The target is a bacterial virulence protein: MKRSIITMSESGNIIMPDNVTDIWMSEQELGDLFGVIAPTFRASIRAIYKSGALKEYEVQKYIRLENGYHANVFSLTMIVALAFRINSFGAEQMRNAILKRMYLRKEKTTFFFSLGSNGTKASNYQA

The starting design is an 89-residue minibinder: DKDVEKFKKILRRYVDLRKKGKATPLVDKIIQVVFNEMPNIVSEKKLEKAIKEELKEAKDEESKKIYKELLKLFKKVAKRRRKAKKKNQ

Modelled complex:
Amino acid sequence: MKRSIITMSESGNIIMPDNVTDIWMSEQELGDLFGVIAPTFRASIRAIYKSGALKEYEVQKYIRLENGYHANVFSLTMIVALAFRINSFGAEQMRNAILKRMYLRKEKTTFFFSLGSNGTKASNYQA
Amino acid sequence: DKDVEKFKKILRRYVDLRKKGKATPLVDKIIQVVFNEMPNIVSEKKLEKAIKEELKEAKDEESKKIYKELLKLFKKVAKRRRKAKKKNQ
Repeated sequence: MKRSIITMSESGNIIMPDNVTDIWMSEQELGDLFGVIAPTFRASIRAIYKSGALKEYEVQKYIRLENGYHANVFSLTMIVALAFRINSFGAEQMRNAILKRMYLRKEKTTFFFSLGSNGTKASNYQA
Repeated sequence: DKDVEKFKKILRRYVDLRKKGKATPLVDKIIQVVFNEMPNIVSEKKLEKAIKEELKEAKDEESKKIYKELLKLFKKVAKRRRKAKKKNQ
């Protein structure tokens, strides 16, 4: 399956893929991003599902990774929800990145809006 | 309060996207997630007050309509969160 992940630069800045609908991150990748171990965010994932905010079938998949192993991967909306439940440097940076993307210069707006463009202009057609 | 101001900025950006016709289903879902999770950081009362303040400050009718929708959505999400807490007790 084609997928992208969110990473953090050496300077602590969030690096967001251009197409946010392709974001699906494994537990190991989430642990790397947030700087916490899997048991920490598994409890948060369970609480998020129990709250009714997100449905498991919409935001979680079980896929085969490029290394041949299978893993659960989580969509952007779950990643955002975790950022508001985890107390870590990575989670704080992710919360700030949400704000930055909503106020950012053009080259940094793709976080929320890569799917939001309805500016597909019909081609000019002259008969 | 810095967290309340961050929340207001998120609201303003969402309203701007709605007015421009750029609020996708994903953006709508992100707002619902923020409403569900932001009470982990700032009290529900402060968040509701923040939405009401943005509604009061809105100058055009389209923005006012959207803030009214957001206030209704926030209250709906808050009710669901309270129901979920009772289920988990």

The site is largely helical. Target residues V80, A81, F84, I98, L99 and M102 form a hydrophobic surface, bordered by polar residues such as S51, R85, E92 and R95. The binder lays helix 1 along the stretch from E92 to M102, and helix 2 across A53, L54 and the stretch from T77 to R85. All structures and outcomes here are computed, with nothing measured in the lab.

## K29L

The first mutant carries K29L, replacing a helix 2 lysine that rests against the target's L54 and T77. The predicted outcome for binding is a steep decline. The mutant has no reliable pose, so contacts cannot explain the loss, and the starting sequence remains the working design.

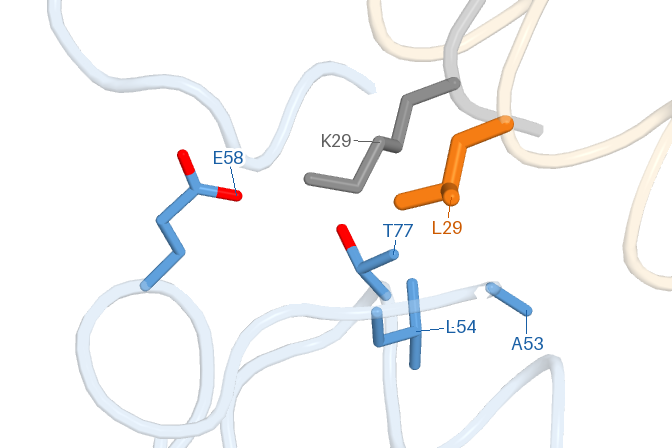
K29L beside target A53, L54, E58 and T77, with the old side chain in gray, the new one in orange and target residues in blue. Dashes in these pictures mark polar contacts in a single prediction; the text counts only contacts that most of the models share.

## E37M

Binder E37, on helix 2, lies against the target's A81, F84 and R85 and forms a salt bridge with R85. When E37M is modeled, the complex is destabilized. No dependable pose emerges, but methionine cannot pair with arginine's charge, which is a plausible cause. E37 stays.

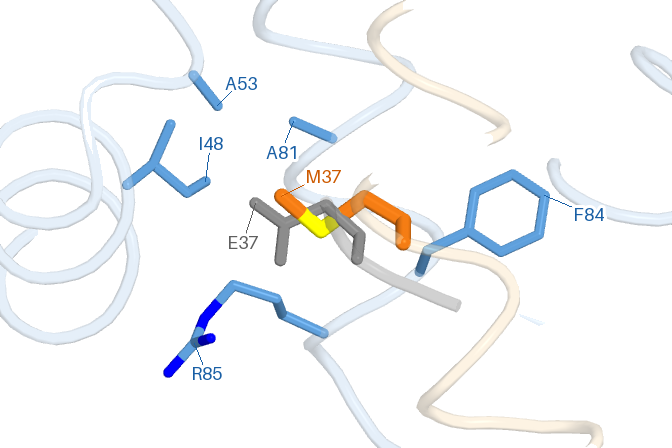
E37M with target I48, A53, A81, F84 and R85.

## G21N

G21 sits in a binder loop with no lasting target contact. Adding G21N should leave predicted binding about the same. The asparagine also stays clear of the target. Contacts appear elsewhere, including a salt bridge from binder K2 to target E92, but bring no clear benefit, and the replacement is not kept.

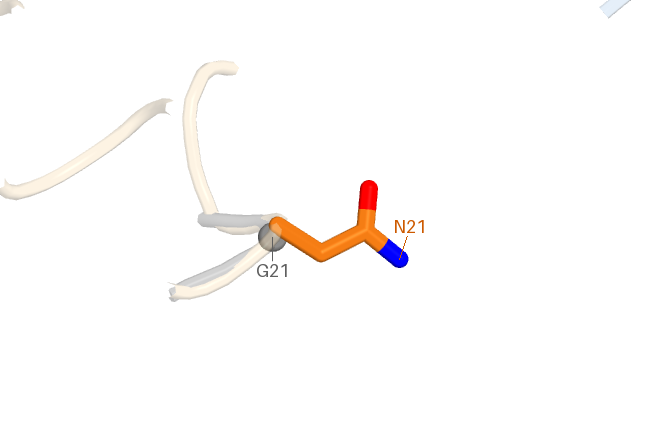
G21N, with the old binder laid onto the new pose and no target residue near enough to draw.

## M38K

M38K replaces a helix 2 methionine that leans on the target's F84. The result is a sharp drop in predicted binding, and M38 stays. The mutant cannot be placed with confidence, though a charge is probably costly beside this hydrophobic part of the site.

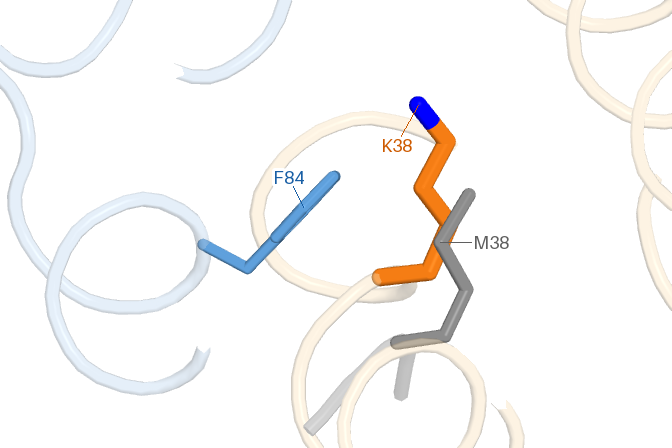
M38K next to target F84.

## K6L

On helix 1, K6 makes a salt bridge with target E92 and a hydrogen bond to N96. When K6L is modeled, the complex is stabilized. Leucine gives up both polar links and settles against target R95 and L99, while binder R13 loses its hydrogen bond to the M102 backbone. Nonpolar packing seems to be worth more here than polar pairs that compete with water. K6L joins the working design.

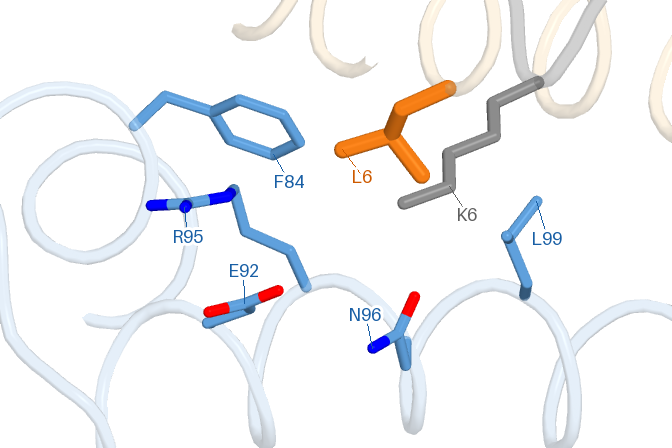
K6L among target F84, E92, R95, N96 and L99.

## V34A

V34, on helix 2, touches the target's F84. Adding V34A is expected to make little difference to binding. Alanine still reaches F84 in a shifted pose, where binder I41 loses its F84 contact and binder D3 gains a salt bridge with target R95. The interface appears able to adjust around a smaller side chain, but the working design keeps valine.

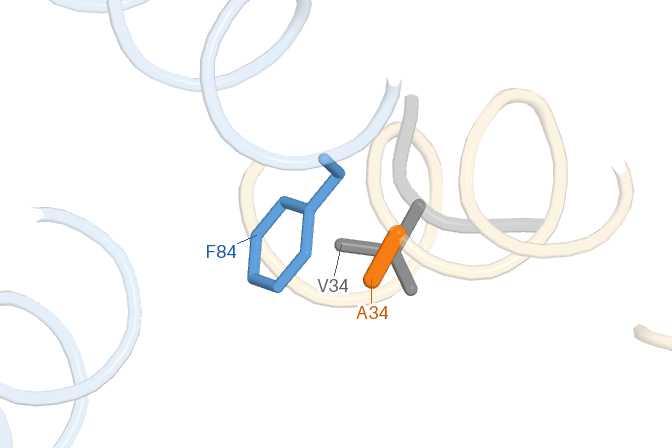
V34A beside target F84.

## N40M

N40M changes a helix 2 asparagine that only grazes target R85. Predicted binding declines. Methionine does lie against R85, but binder K29 loses a hydrogen bond to the target's A53 backbone, and binder K20 ends up near the like-charged target K106. These side effects may outweigh the added packing, and N40 stays.

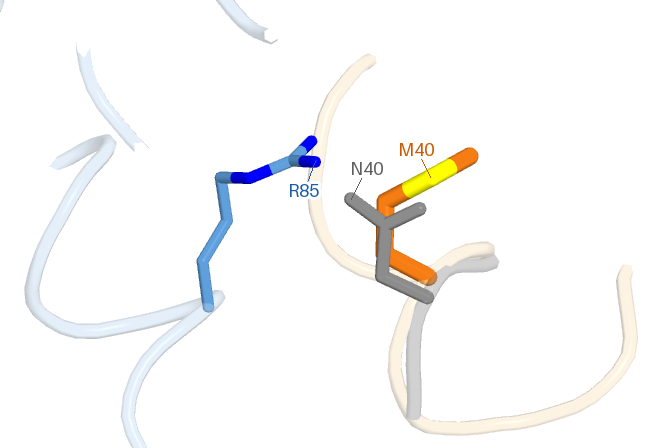
N40M alongside target R85.

## K29A

In the working design, K29 donates a hydrogen bond to the backbone of target A53. When K29A is modeled, the complex is strongly destabilized, with no trustworthy pose to inspect. Since leucine also fares badly, this position may need lysine's combination of reach and a charged tip. Lysine is retained.

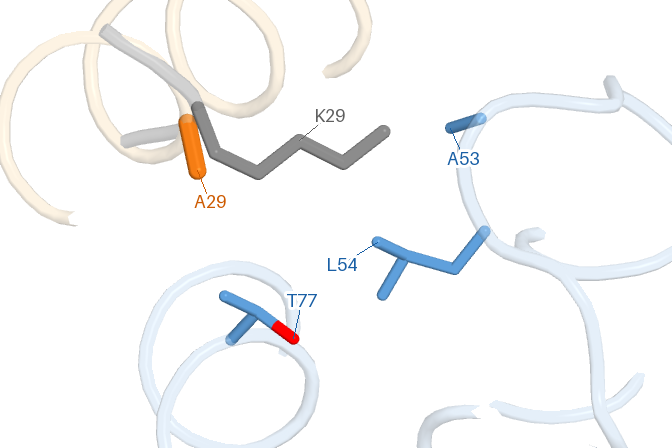
K29A laid onto the earlier design's pose, with target A53, L54 and T77.

## V34D

Binder V34 still rests on target F84. Adding V34D should make predicted binding much weaker, so it is set aside. There is no reliable pose, but the tolerance for alanine suggests that losing valine's bulk is not the trouble. Burying a carboxylate against a hydrophobic ring is the likelier cost.

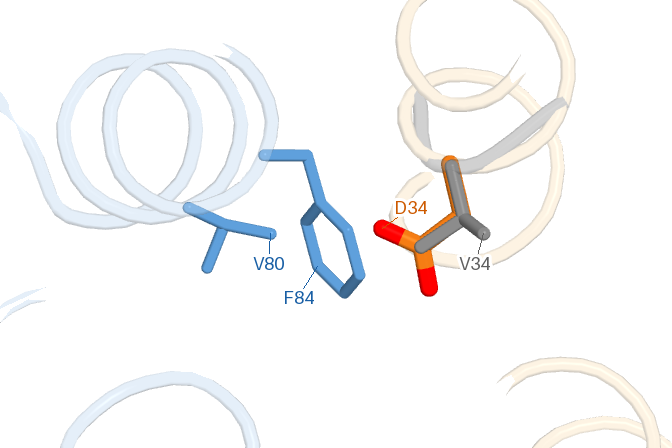
V34D laid onto the earlier design's pose, with target V80 and F84.

## I10V

I10V trims a helix 1 isoleucine that just brushes target L99. The computed outcome is weaker binding. Valine brushes L99 too, so the local contacts explain little. Farther away, binder K29 loses its bond to target A53 and binder E37 loses its packing against R85, hinting that I10 helps seat the helices. It stays.

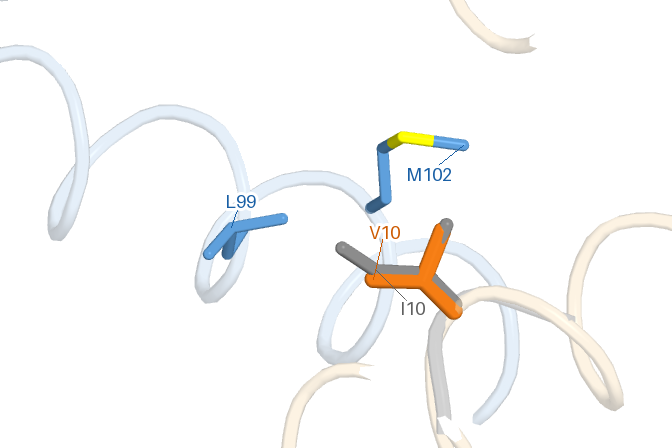
I10V near target L99 and M102, with the old binder laid onto the new pose.

## K9W

K9, also on helix 1, lies against target L99. Modeling K9W leaves the complex greatly destabilized, and K9 is kept. The rigid indole may not fit where a flexible lysine does, although without a convincing pose this remains a guess.

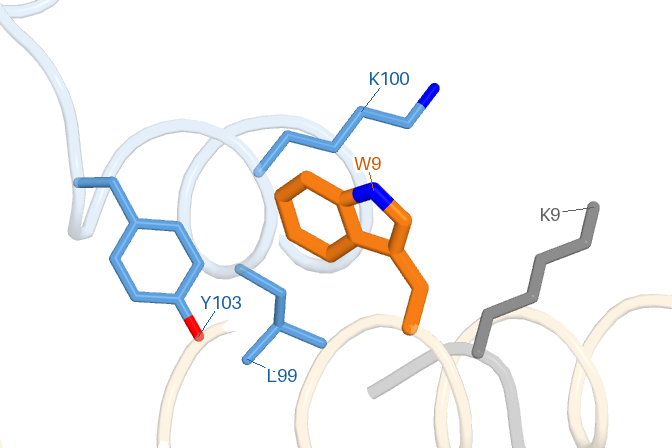
K9W with target L99, K100 and Y103.

## R13W

On helix 1, R13 hydrogen-bonds to the target's L99 backbone and touches L99, M102 and Y103. Adding R13W is expected to weaken binding. Tryptophan keeps the M102 and Y103 contacts but loses the backbone bond. A new salt bridge from binder D16 to target K106 apparently does not compensate, and arginine remains.

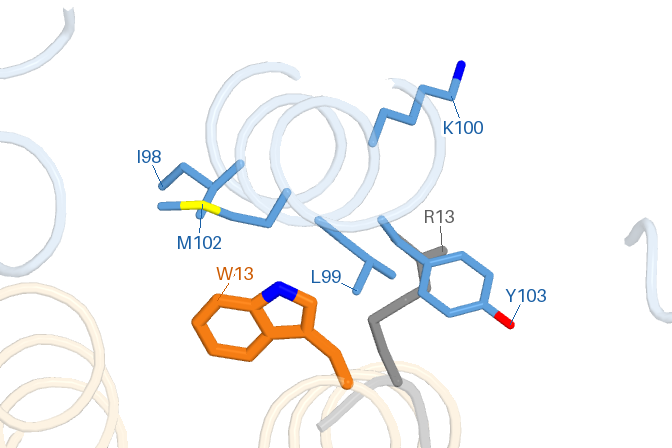
R13W among target I98, L99, K100, M102 and Y103.

## V27I

V27I enlarges a helix 2 valine in faint contact with target M102. Predicted binding improves. Isoleucine's own contact is just as faint, but binder R13 gains hydrogen bonds to the target backbone at M102 and Y103, and binder D3 pairs with target R95, though E37 loses its packing on R85. The benefit is probably indirect, perhaps through how the binder's helices sit together. V27I joins K6L in the working design.

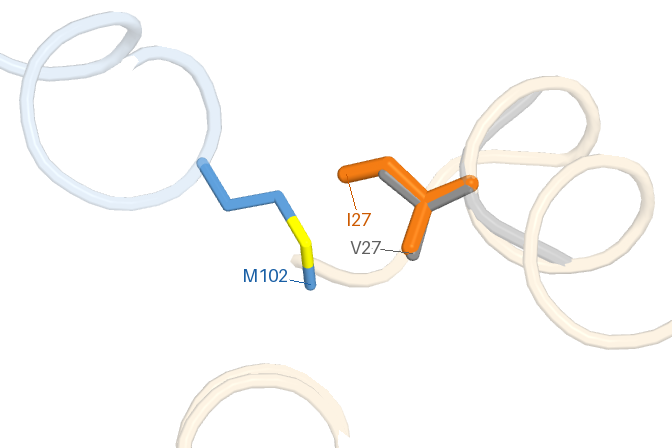
V27I near target M102.

## I30L

I30, on helix 2, skims the target's V80 and I98. When I30L is modeled, the complex is destabilized. Leucine makes fuller contact with target T77 and V80, but binder V33 parts from L54, E37 parts from I48, and the D3 salt bridge disappears. The different branching may unseat its neighbors, and isoleucine stays.

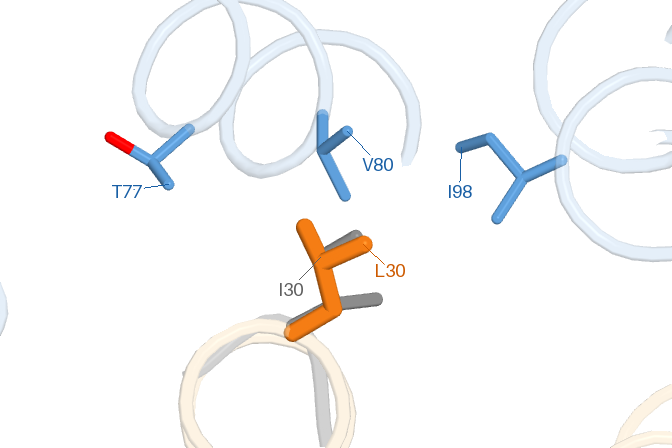
I30L with target T77, V80 and I98.

## R13L

Binder R13 now rests on target M102 and Y103 and bonds to the backbone of each. Adding R13L should make predicted binding far weaker. Like tryptophan, leucine keeps both packing contacts and loses the backbone bonding, and D16 again pairs with target K106. Both mutants point to arginine's hydrogen bonds as the valuable feature, so R13 stays.

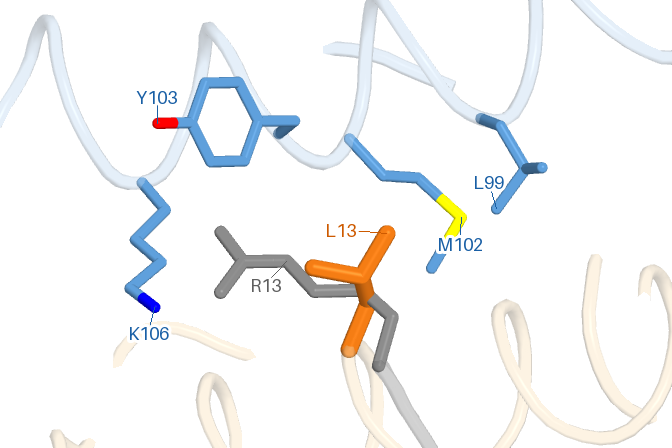
R13L with target L99, M102, Y103 and K106.

## T24I

T24I alters a binder loop residue with no persistent target contact. The predicted outcome is a decline. Isoleucine finds no steady partner either, while hydrogen bonds from binder R13 to target Y103 and from binder N88 to target K50 are lost. Threonine may help shape the loop before helix 2, and it is retained.

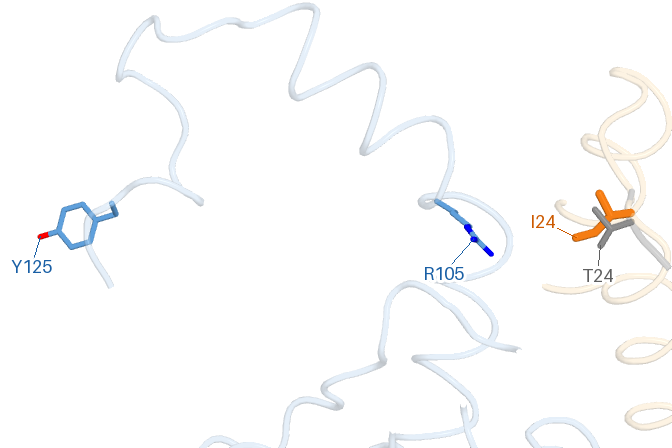
T24I with target R105 and Y125.

## I41R

I41, on helix 2, sits against target R95. When I41R is modeled, the complex is greatly stabilized. Arginine lies along target F84 and R95 and hydrogen-bonds to N87. The pose shifts: binder I10 meets target I98, and R13 bonds to the backbone at N96 and I98. Together, these gains seem to outweigh the like charge of nearby R95, the lost D3 salt bridge and the departure of binder L6 and K9 from target L99. I41R enters the working design.

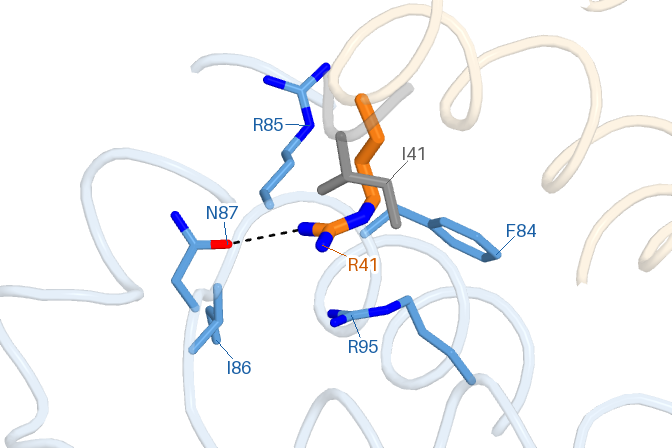
I41R among target F84, R85, I86, N87 and R95.

## K29L in the shifted pose

Binder K29 now simply rests against target T77. Adding K29L to this background is expected to make binding much weaker. Leucine keeps the T77 contact, but the binder moves, losing I10's contact with target I98 and R13's bonds to N96 and I98. Lysine appears to help position the binder in a way that packing alone cannot, and it stays.

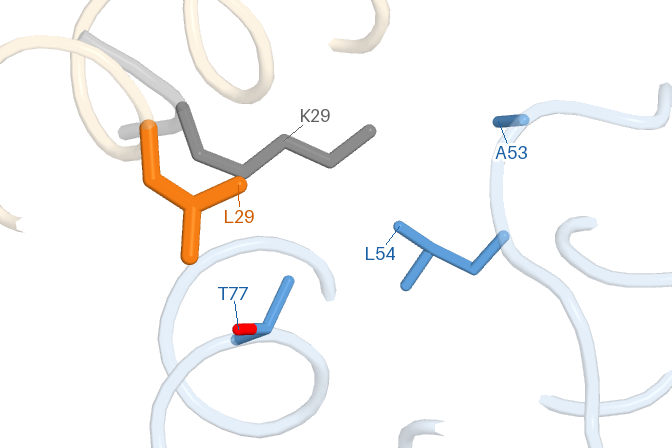
K29L with target A53, L54 and T77.

## Y14R

Y14R replaces a helix 1 tyrosine that lies on target L99. Predicted binding falls. Arginine only grazes target M102, and the pose moves, again costing I10 and R13 their links around N96 and I98. The aromatic ring is probably a better partner for the hydrophobic L99, and Y14 is kept.

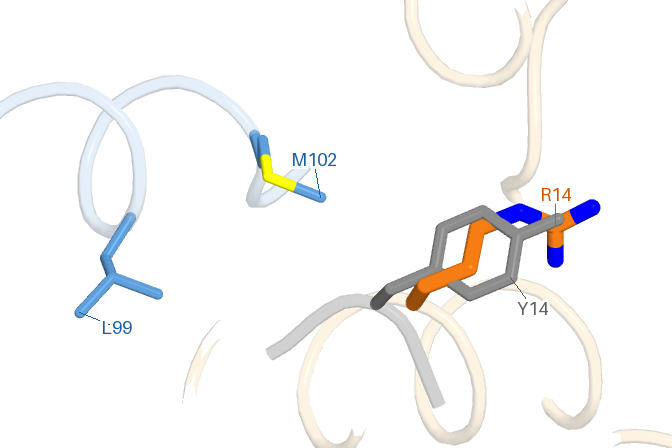
Y14R near target L99 and M102.

## What this target wants

The best design carries K6L+V27I+I41R: DKDVELFKKILRRYVDLRKKGKATPLIDKIIQVVFNEMPNRVSEKKLEKAIKEELKEAKDEESKKIYKELLKLFKKVAKRRRKAKKKNQ

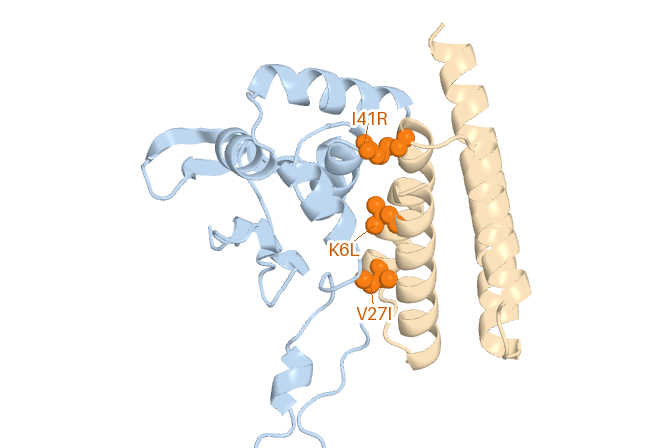
The whole final complex, with the target in pale blue, the binder in pale orange and side chains that differ from the start as orange spheres.

This design is predicted to bind far better than the start, with a confidently modeled interface. The predictions favor nonpolar cover for the target's F84, I98, L99 and M102, supplied by binder I10, Y14, I27, I30, V34 and M38, along with leucine at position 6 against target R95. Shape matters: isoleucine is preferred over valine at 10 and 27 and over leucine at 30, while position 34 tolerates alanine.

Around that surface, they favor long charged side chains on the binder: R13 for the target's backbone, K29 beside T77, E37 for R85, and R41, which brings the largest gain and reaches both F84 and N87.

They disfavor making positions 13, 29 or 37 hydrophobic, and also the charges tried at 14, 34 and 38. Tryptophan at 9, isoleucine at 24 and methionine at 40 lower predicted binding too. A replacement is best judged across the whole interface, since a closer local contact can come with losses elsewhere.